Q: What are the target and the starting design?

A: The target is a DUF2283 domain-containing protein: MNSVRITYDSEGDTLYISFGQPRGGTGYQISDQILLRLEPAGCVPVGLTIFNFLHHINSGQGIELDDVDDDLATALASKPVSQFLRVRKHNGKLAAYLREPSLREAVST

The binder is an antibody Fv: VH: QVQLVQSGAEVKKPGSSVKVSCKASGYTSTNYWINWVRQAPGQGLEWIGQIYAGNGETNYNAKFQGRVTITVDKSTTTAYMELSSLRSEDTAVYFCAGTKGPYPNYPLRYWGQGTTVTVSS VL: DIQMTQSPSSLSASVGDRVTITCKASQDIDGFLAWYQQKPGKAPKFLIYYAFILKWGVPDRFSGSGSGTDFTLTISSLQPEDFATYFCQQYDSFPFTFGQGTKLEIK

Predicted structure:
Amino acid sequence: MNSVRITYDSEGDTLYISFGQPRGGTGYQISDQILLRLEPAGCVPVGLTIFNFLHHINSGQGIELDDVDDDLATALASKPVSQFLRVRKHNGKLAAYLREPSLREAVST
Amino acid sequence: QVQLVQSGAEVKKPGSSVKVSCKASGYTSTNYWINWVRQAPGQGLEWIGQIYAGNGETNYNAKFQGRVTITVDKSTTTAYMELSSLRSEDTAVYFCAGTKGPYPNYPLRYWGQGTTVTVSS
Amino acid sequence: DIQMTQSPSSLSASVGDRVTITCKASQDIDGFLAWYQQKPGKAPKFLIYYAFILKWGVPDRFSGSGSGTDFTLTISSLQPEDFATYFCQQYDSFPFTFGQGTKLEIK
């Protein structure tokens, strides 16, 4: 769980983050910009995909999240995911903010 | 639904040991930690340590290192906390508390009912 | 160890009041702070994690805020069942540490 792999597709402006060994999971499109993959039986994050990555990180705007249940909220608040997303309340809903130093650094190298 | 059920109250003499059990039910995997927290009469909460149900990995509060041993029996889904060289200051209610998921830095989501340990001469 | 300091230590309030309890960490804990409610003779009850996320089933009159070192728990309209002792807890680093508690009493 502590190993993190980051891959950036510059042609599609898509960031892929894998937590631990590559493995299958259930994908939850929690916004147009964020896909969070969990192990099938719980709240354990296995991957995070951020679409339109540079667009959103450069804007600094929060990404409103949809349909976040207890398992998704637990995963979003976990240490692995919190390294890359800061979750806050915005207009009565959850919103994700990209943690600029960590993510911008990852795509520079 | 996760439930944690602890063993009954204990009365102990100084210098002896106590072993408290915490039986977990309702977890669908071993991807969780059982934490131990105590509360002396009229006092706040003090974290003792934790164990991972999956592999028995432990983290201890250094204050208790050398006197505490936390174990888990996977076959019975029961965690144990043994505290040795008991002193009157160890008189407290001892709680077990479980996480939702495998990360050790998770909040204490599920709580046992508590086990009163009284240490007196 | 990270010291967690709550204030006030106790307060009296009436049903319907808005109350705010604060919790200060001795160093930056990001948002890794939980709130618990405890009634006499009972185990603590988990309310809030990651400073602001309510556990499923906790009434929305409870809210949390803060990050870094300064955190608050707010109850927007007290109900009779809310009179209890409240604890904050950091889970950023070991050992986990708790605030000393805030006793909320009926006026």

All structures and outcomes here are computed, with each effect drawn from a model's assessment of the interface rather than from measurement. Numbering is sequential along each chain. H: and L: mark the binder's heavy and light chains, and unprefixed residues belong to the target.

Q: How does the binder sit?

A: CDR-H3 lies across the target's Cys43 to Pro45 strand and the largely helical stretch from Asp70 to Pro80. The light chain meets Ala77, Lys79 and Ser82, and reaches the strand from Arg86 to Lys89.

Q: The first round is H:R109L. H:Arg109 forms a salt bridge with Asp70 and a hydrogen bond to Thr74. Does binding get worse or better?

A: Far worse, the model predicts. It cannot place the variant with confidence. Leucine offers neither charge nor side-chain hydrogen bonds, so it probably leaves this polar patch without a partner.

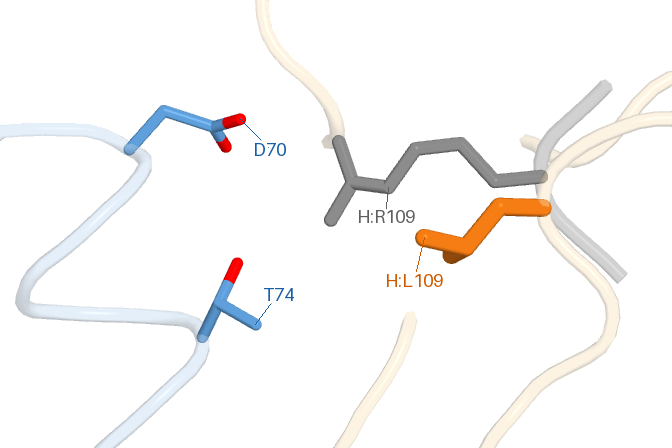
H:R109L beside target Asp70 and Thr74, with the old side chain gray, the new one orange and target residues blue. Throughout, dashed lines are the polar contacts of just the one model drawn; the text goes by what most predictions agree on, which may be fewer bonds.

Q: L:Phe32 packs against Lys79 and Ser82, and L:Tyr50 against Ala77. Is the binder improved by L:F32A/L:Y50L?

A: It appears not; predicted binding worsens sharply, and no reliable pose emerges. Losing both rings plausibly strips away packing surface, though neither replacement can be blamed individually.

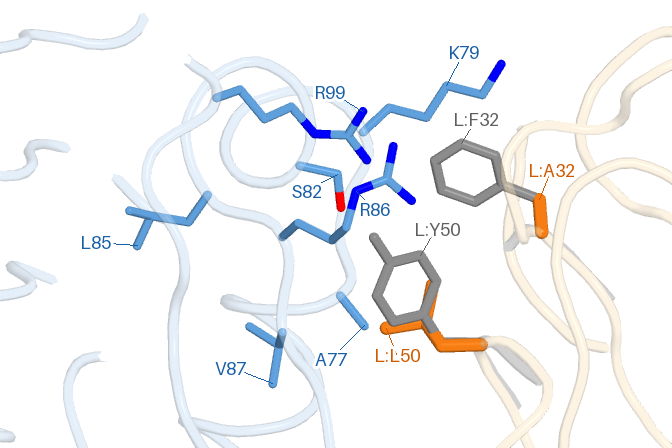
L:F32A/L:Y50L laid onto the earlier pose, near target Ala77, Lys79 and Ser82.

Q: The framework residue L:Tyr49 rests on Ala77. How does L:Y49R change affinity?

A: It probably lowers it greatly, by the prediction, and the pose becomes uncertain. A flexible, charged chain may be a poor substitute for a flat ring against alanine's methyl group.

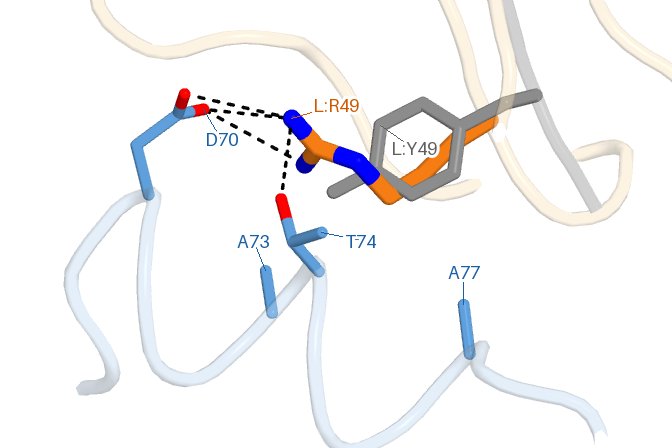
L:Y49R near target Asp70, Ala73, Thr74 and Ala77.

Q: Next is H:Y52F/H:Y103L/L:F52I. H:Tyr52 has no consistent target contact, H:Tyr103 touches Met1, Pro45, Ser78 and Pro80, and L:Phe52 touches Val87, Arg88, Lys89 and Leu94. Does this sacrifice binding strength?

A: No, predicted strength improves, and all three carry forward. H:Phe52 still has no stable contact, and H:Leu103 keeps only Pro80. L:Ile52 packs against Val87 and Arg88, with a backbone hydrogen bond to Lys89. H:Tyr106 gains Thr74, while L:Asp30 loses its salt bridge to Arg86 and L:Phe32 leaves Ser82. Smaller side chains may seat better, but the contacts do not clearly explain the gain or assign the credit.

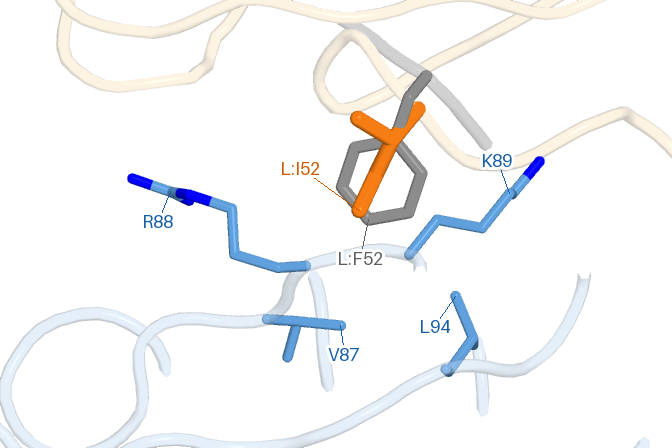
L:F52I beside target Val87, Arg88, Lys89 and Leu94.

Q: H:Gly101 grazes Cys43, L:Phe32 lies against Lys79, and L:Ile52 has the contacts just described. Does H:G101E/L:F32I/L:I52L make it bind better?

A: No, it is predicted to bind far worse than the best design so far, with no dependable pose. Crowding at the glycine or loss of the L:Phe32 ring could be responsible; this round cannot separate the replacements.

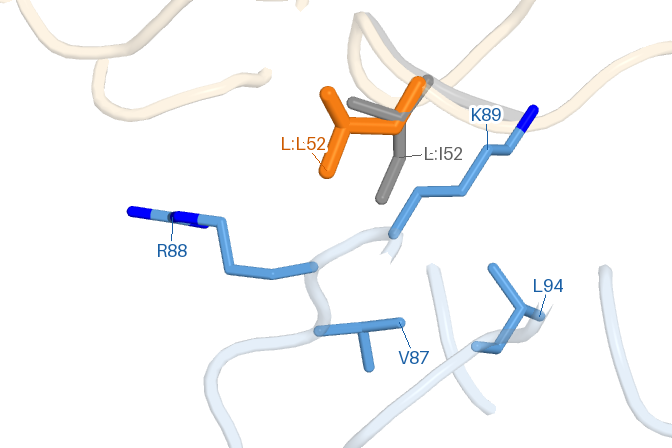
L:I52L laid onto the earlier pose, near target Val87, Arg88, Lys89 and Leu94.

Q: H:Pro102 packs against Val44. Is binding worse or better with H:P102G?

A: Better, the model suggests, so glycine stays. It only brushes Val44, but H:Leu103 now packs there, H:Tyr106 hydrogen-bonds to the Cys43 backbone, and L:Phe32 reaches Ser78. H:Lys100 loses Thr74. Removing proline's ring frees the backbone and exposes an amide NH, which likely helps the loop settle against the target.

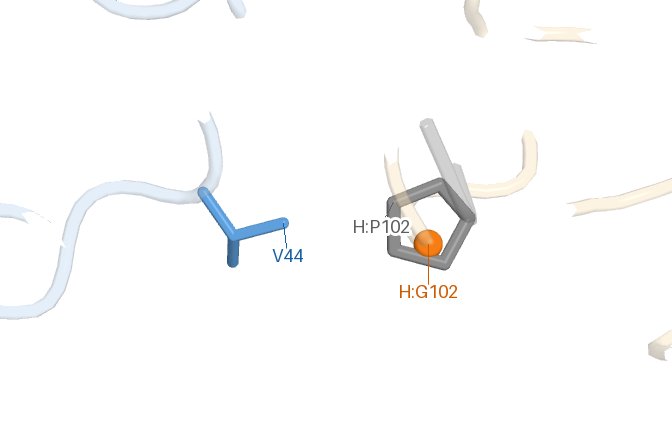
H:P102G beside target Val44.

Q: H:Asn31 lightly touches Glu39 and Ala41, and H:Asn105 packs against Lys79. Is the binder improved by H:N31S/H:N105A?

A: It appears so in the model, and both join the best design so far. H:Ser31 skims Glu39, Gly42 and Val44, H:Ala105 keeps the Lys79 contact, and L:Asp30 regains its bridge to Arg86. Smaller residues may ease the fit, though their separate contributions are unknown.

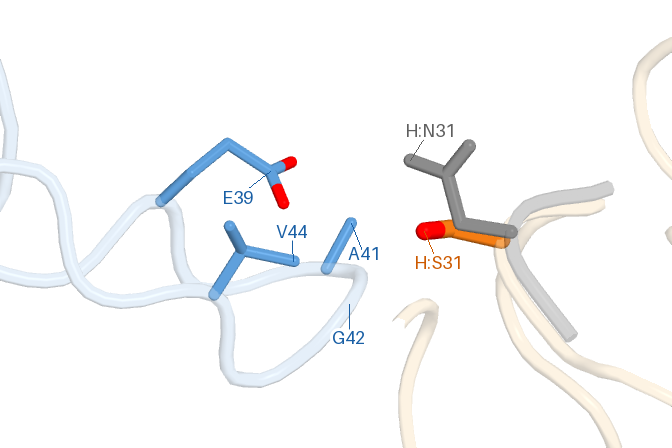
H:N31S near target Glu39, Ala41, Gly42 and Val44.

Q: With H:Ala105 against Lys79, how does H:A105R change affinity?

A: The prediction is that it lowers it, so alanine remains. Arginine still packs against Lys79 but brings positive charges together, and the L:Asp30 bridge to Arg86 disappears. Repulsion is the likely cost, since neutral asparagine and alanine are both accommodated here.

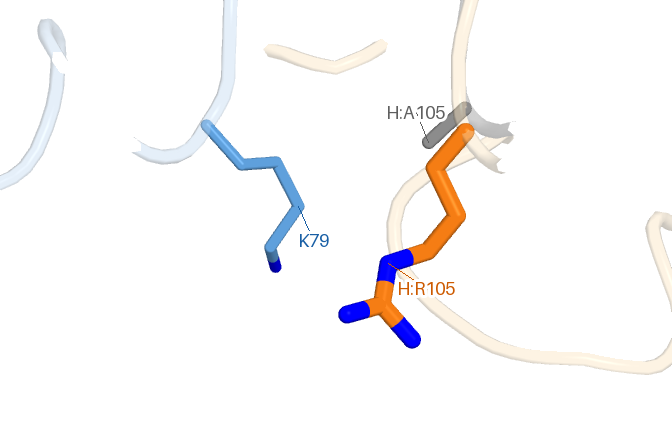
H:A105R beside target Lys79.

Q: H:Leu103 rests on Pro80. Does H:L103F sacrifice binding strength?

A: Yes, predicted strength drops, and leucine is kept. Phenylalanine touches both Lys79 and Pro80, but H:Ala105 loses Lys79. The ring may displace its neighbour, which would fit the earlier gain when tyrosine left this position alongside other changes.

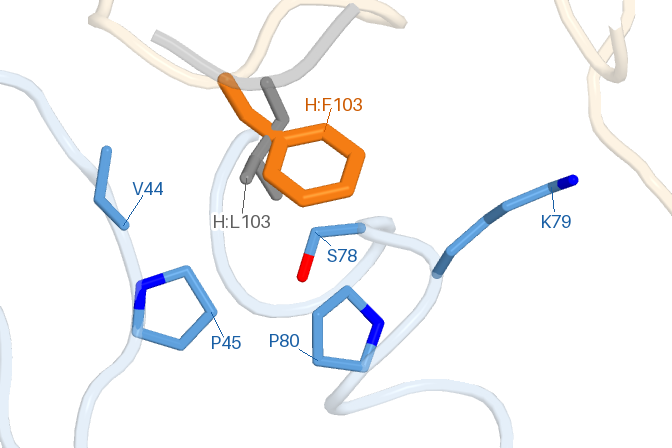
H:L103F near target Val44, Pro45, Ser78, Lys79 and Pro80.

Q: H:Tyr106 hydrogen-bonds to the Cys43 backbone and packs against Cys43, Thr74 and Ser78. Does H:Y106F make it bind better?

A: No, it binds worse in the model. The ring keeps its packing, but the hydrogen bond goes with the hydroxyl. A backbone-to-backbone hydrogen bond between H:Gly102 and Gly42 also disappears, suggesting that the hydroxyl helps hold the loop in position.

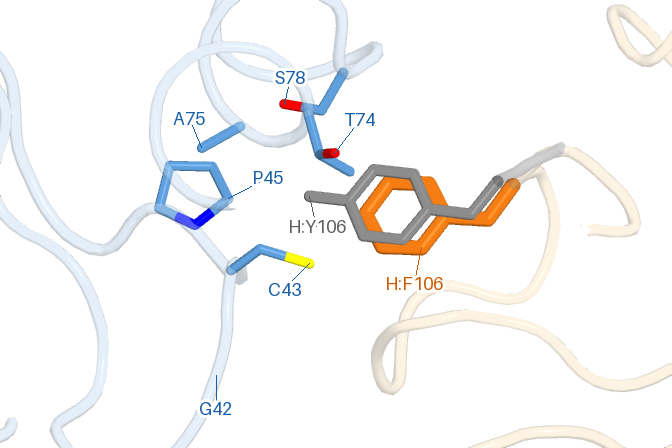
H:Y106F near target Gly42, Cys43, Thr74 and Ser78.

Q: L:Ile52 currently packs against Val87 and Arg88. Is binding worse or better with L:I52L alone?

A: Most likely neither, by the prediction, and isoleucine stays. Leucine keeps Arg88 and adds a backbone hydrogen bond to Lys89, but loses Val87, while L:Asp30 loses Arg86. These changes may offset one another. The earlier collapse with L:I52L therefore probably came from its companions, H:G101E/L:F32I.

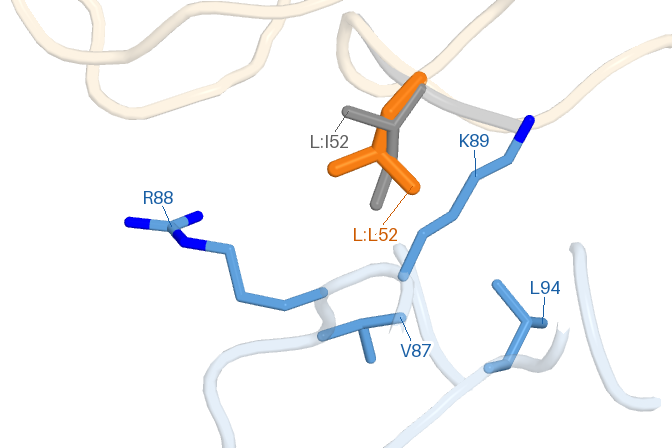
L:I52L beside target Val87, Arg88, Lys89 and Leu94.

Q: H:Gly101 makes only glancing contact with Gly42 and Cys43. Is the binder improved by H:G101N?

A: It appears not; modelled binding worsens greatly. Asparagine also grazes Thr74, H:Ser31 gains Ala41, and L:Tyr49 hydrogen-bonds to Thr74. However, H:Leu103 leaves Pro80, and H:Tyr106 loses both Ser78 and its hydrogen bond to Cys43. The loop probably needs glycine's small size or backbone freedom, consistent with the result for the variant containing H:G101E.

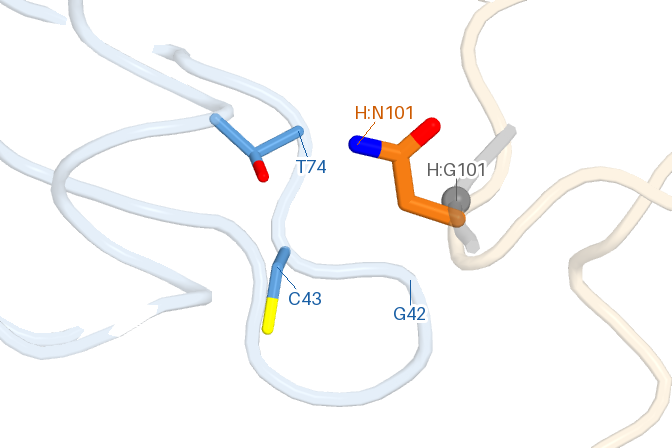
H:G101N near target Gly42, Cys43 and Thr74.

Q: L:Phe32 packs against Ser78, Lys79 and Ser82. L:Tyr50 touches Ala77 and Val87 and hydrogen-bonds to Ser82, while L:Tyr91 brushes Lys79. How does L:F32Y/L:Y50M/L:Y91F change affinity?

A: It is predicted to lower it sharply. L:Tyr32 keeps Lys79 and hydrogen-bonds to Ser82, but loses Ser78. L:Met50 retains only Ala77, L:Phe91 still brushes Lys79, and H:Ala105 loses that lysine. The new hydrogen bond seems not to repay the lost contacts, though no single replacement is isolated.

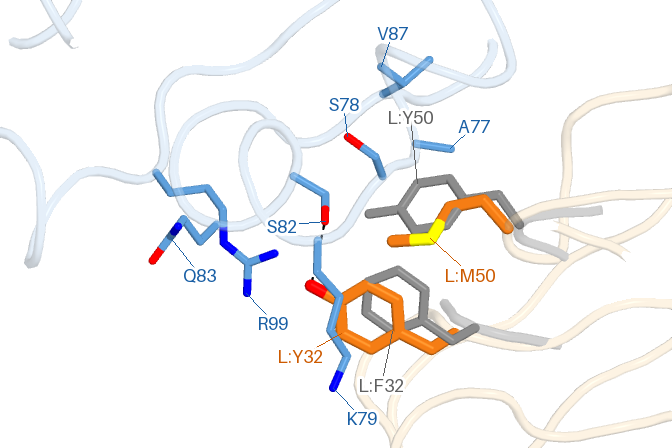
L:F32Y/L:Y50M near target Ala77, Ser78, Lys79, Ser82 and Val87.

Q: H:Ser31 skims Glu39, Gly42 and Val44, H:Gly102 has its backbone bond to Gly42, and L:Ile52 touches Val87 and Arg88. Does restoring their starting residues, H:S31N/H:G102P/L:I52F, sacrifice binding strength?

A: Yes, a great deal of predicted strength is lost. H:Asn31 has no consistent contact, H:Pro102 packs against Val44, and L:Phe52 adds Lys89. The hydrogen bonds to Gly42 and Cys43 vanish, and L:Tyr49 leaves Ala73. Proline is a reasonable suspect because its earlier removal helped on its own, but the others may contribute.

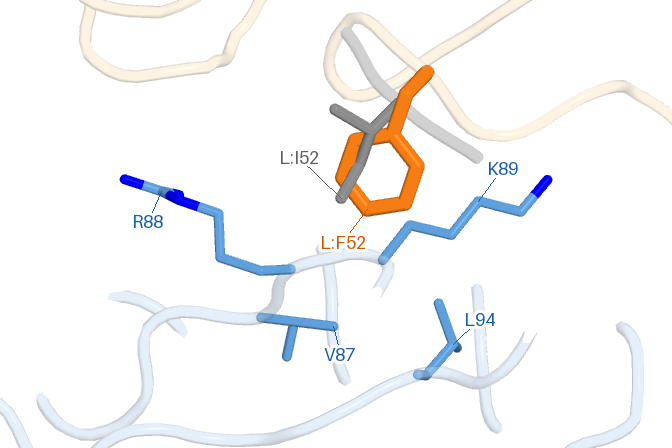
L:I52F beside target Val87, Arg88, Lys89 and Leu94.

Q: H:Ser29, H:Gly102 and H:Tyr106 hydrogen-bond to the backbones of Ala41, Gly42 and Cys43 respectively, and the tyrosine also packs against Cys43, Thr74 and Ser78. Does H:S29T/H:G102V/H:Y106P make it bind better?

A: No, predicted binding is far worse, and the model finds no trustworthy pose. Proline removes the tyrosine's ring and hydroxyl, and valine may restrict the loop, but the individual effects are unresolved.

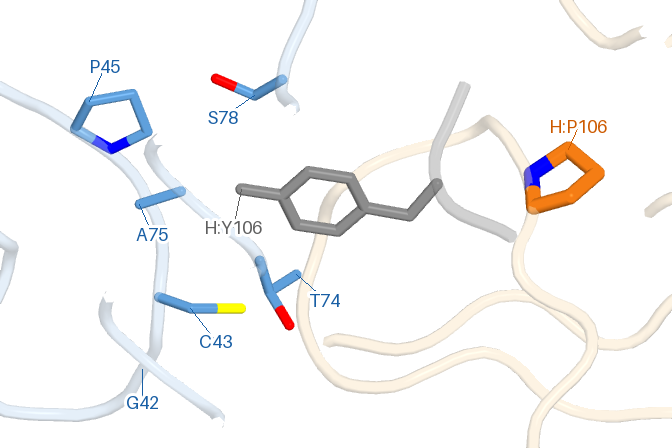
H:Y106P near target Gly42, Cys43, Thr74 and Ser78.

Q: Which design is best overall?

A: The one from round seven, carrying H:N31S/H:Y52F/H:P102G/H:Y103L/H:N105A/L:F52I. It is predicted to bind far better than the start, with a confidently modelled interface.

Its sequence is: VH: QVQLVQSGAEVKKPGSSVKVSCKASGYTSTSYWINWVRQAPGQGLEWIGQIFAGNGETNYNAKFQGRVTITVDKSTTTAYMELSSLRSEDTAVYFCAGTKGGLPAYPLRYWGQGTTVTVSS VL: DIQMTQSPSSLSASVGDRVTITCKASQDIDGFLAWYQQKPGKAPKFLIYYAIILKWGVPDRFSGSGSGTDFTLTISSLQPEDFATYFCQQYDSFPFTFGQGTKLEIK

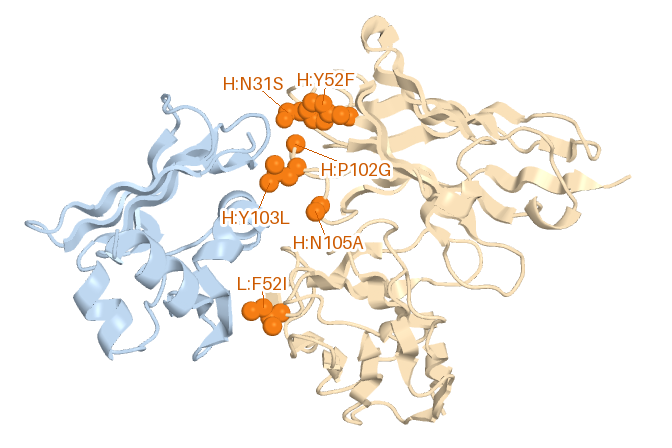
The final complex, with the target pale blue, the binder pale orange and side chains that differ from the start as orange spheres.

Q: What does this target want from a binder?

A: The predictions favor a CDR-H3 that lies close to the target's backbone at Gly42 and Cys43, with glycines at H:101 and H:102 and tyrosine, hydroxyl included, at H:106. They favor leucine at H:103 against Pro80 and a small, neutral residue at H:105 beside Lys79.

Charges pair up in the best model: H:Arg109 with Asp70, H:Lys100 with Asp71, L:Asp92 with Lys79, and L:Asp30 with Arg86 and Arg99. Of these binder residues, only the arginine is tested by replacement. The rings of L:Tyr49, L:Tyr50 and L:Phe32 cover the surface from Ala73 to Ser82 and appear worth keeping, although the latter two change only in combinations. Isoleucine or leucine suits L:52.

The predictions argue against a side chain at H:101, proline at H:102, phenylalanine at H:103 or H:106, extra positive charge beside Lys79, arginine at L:49, and giving up the positive partner for Asp70.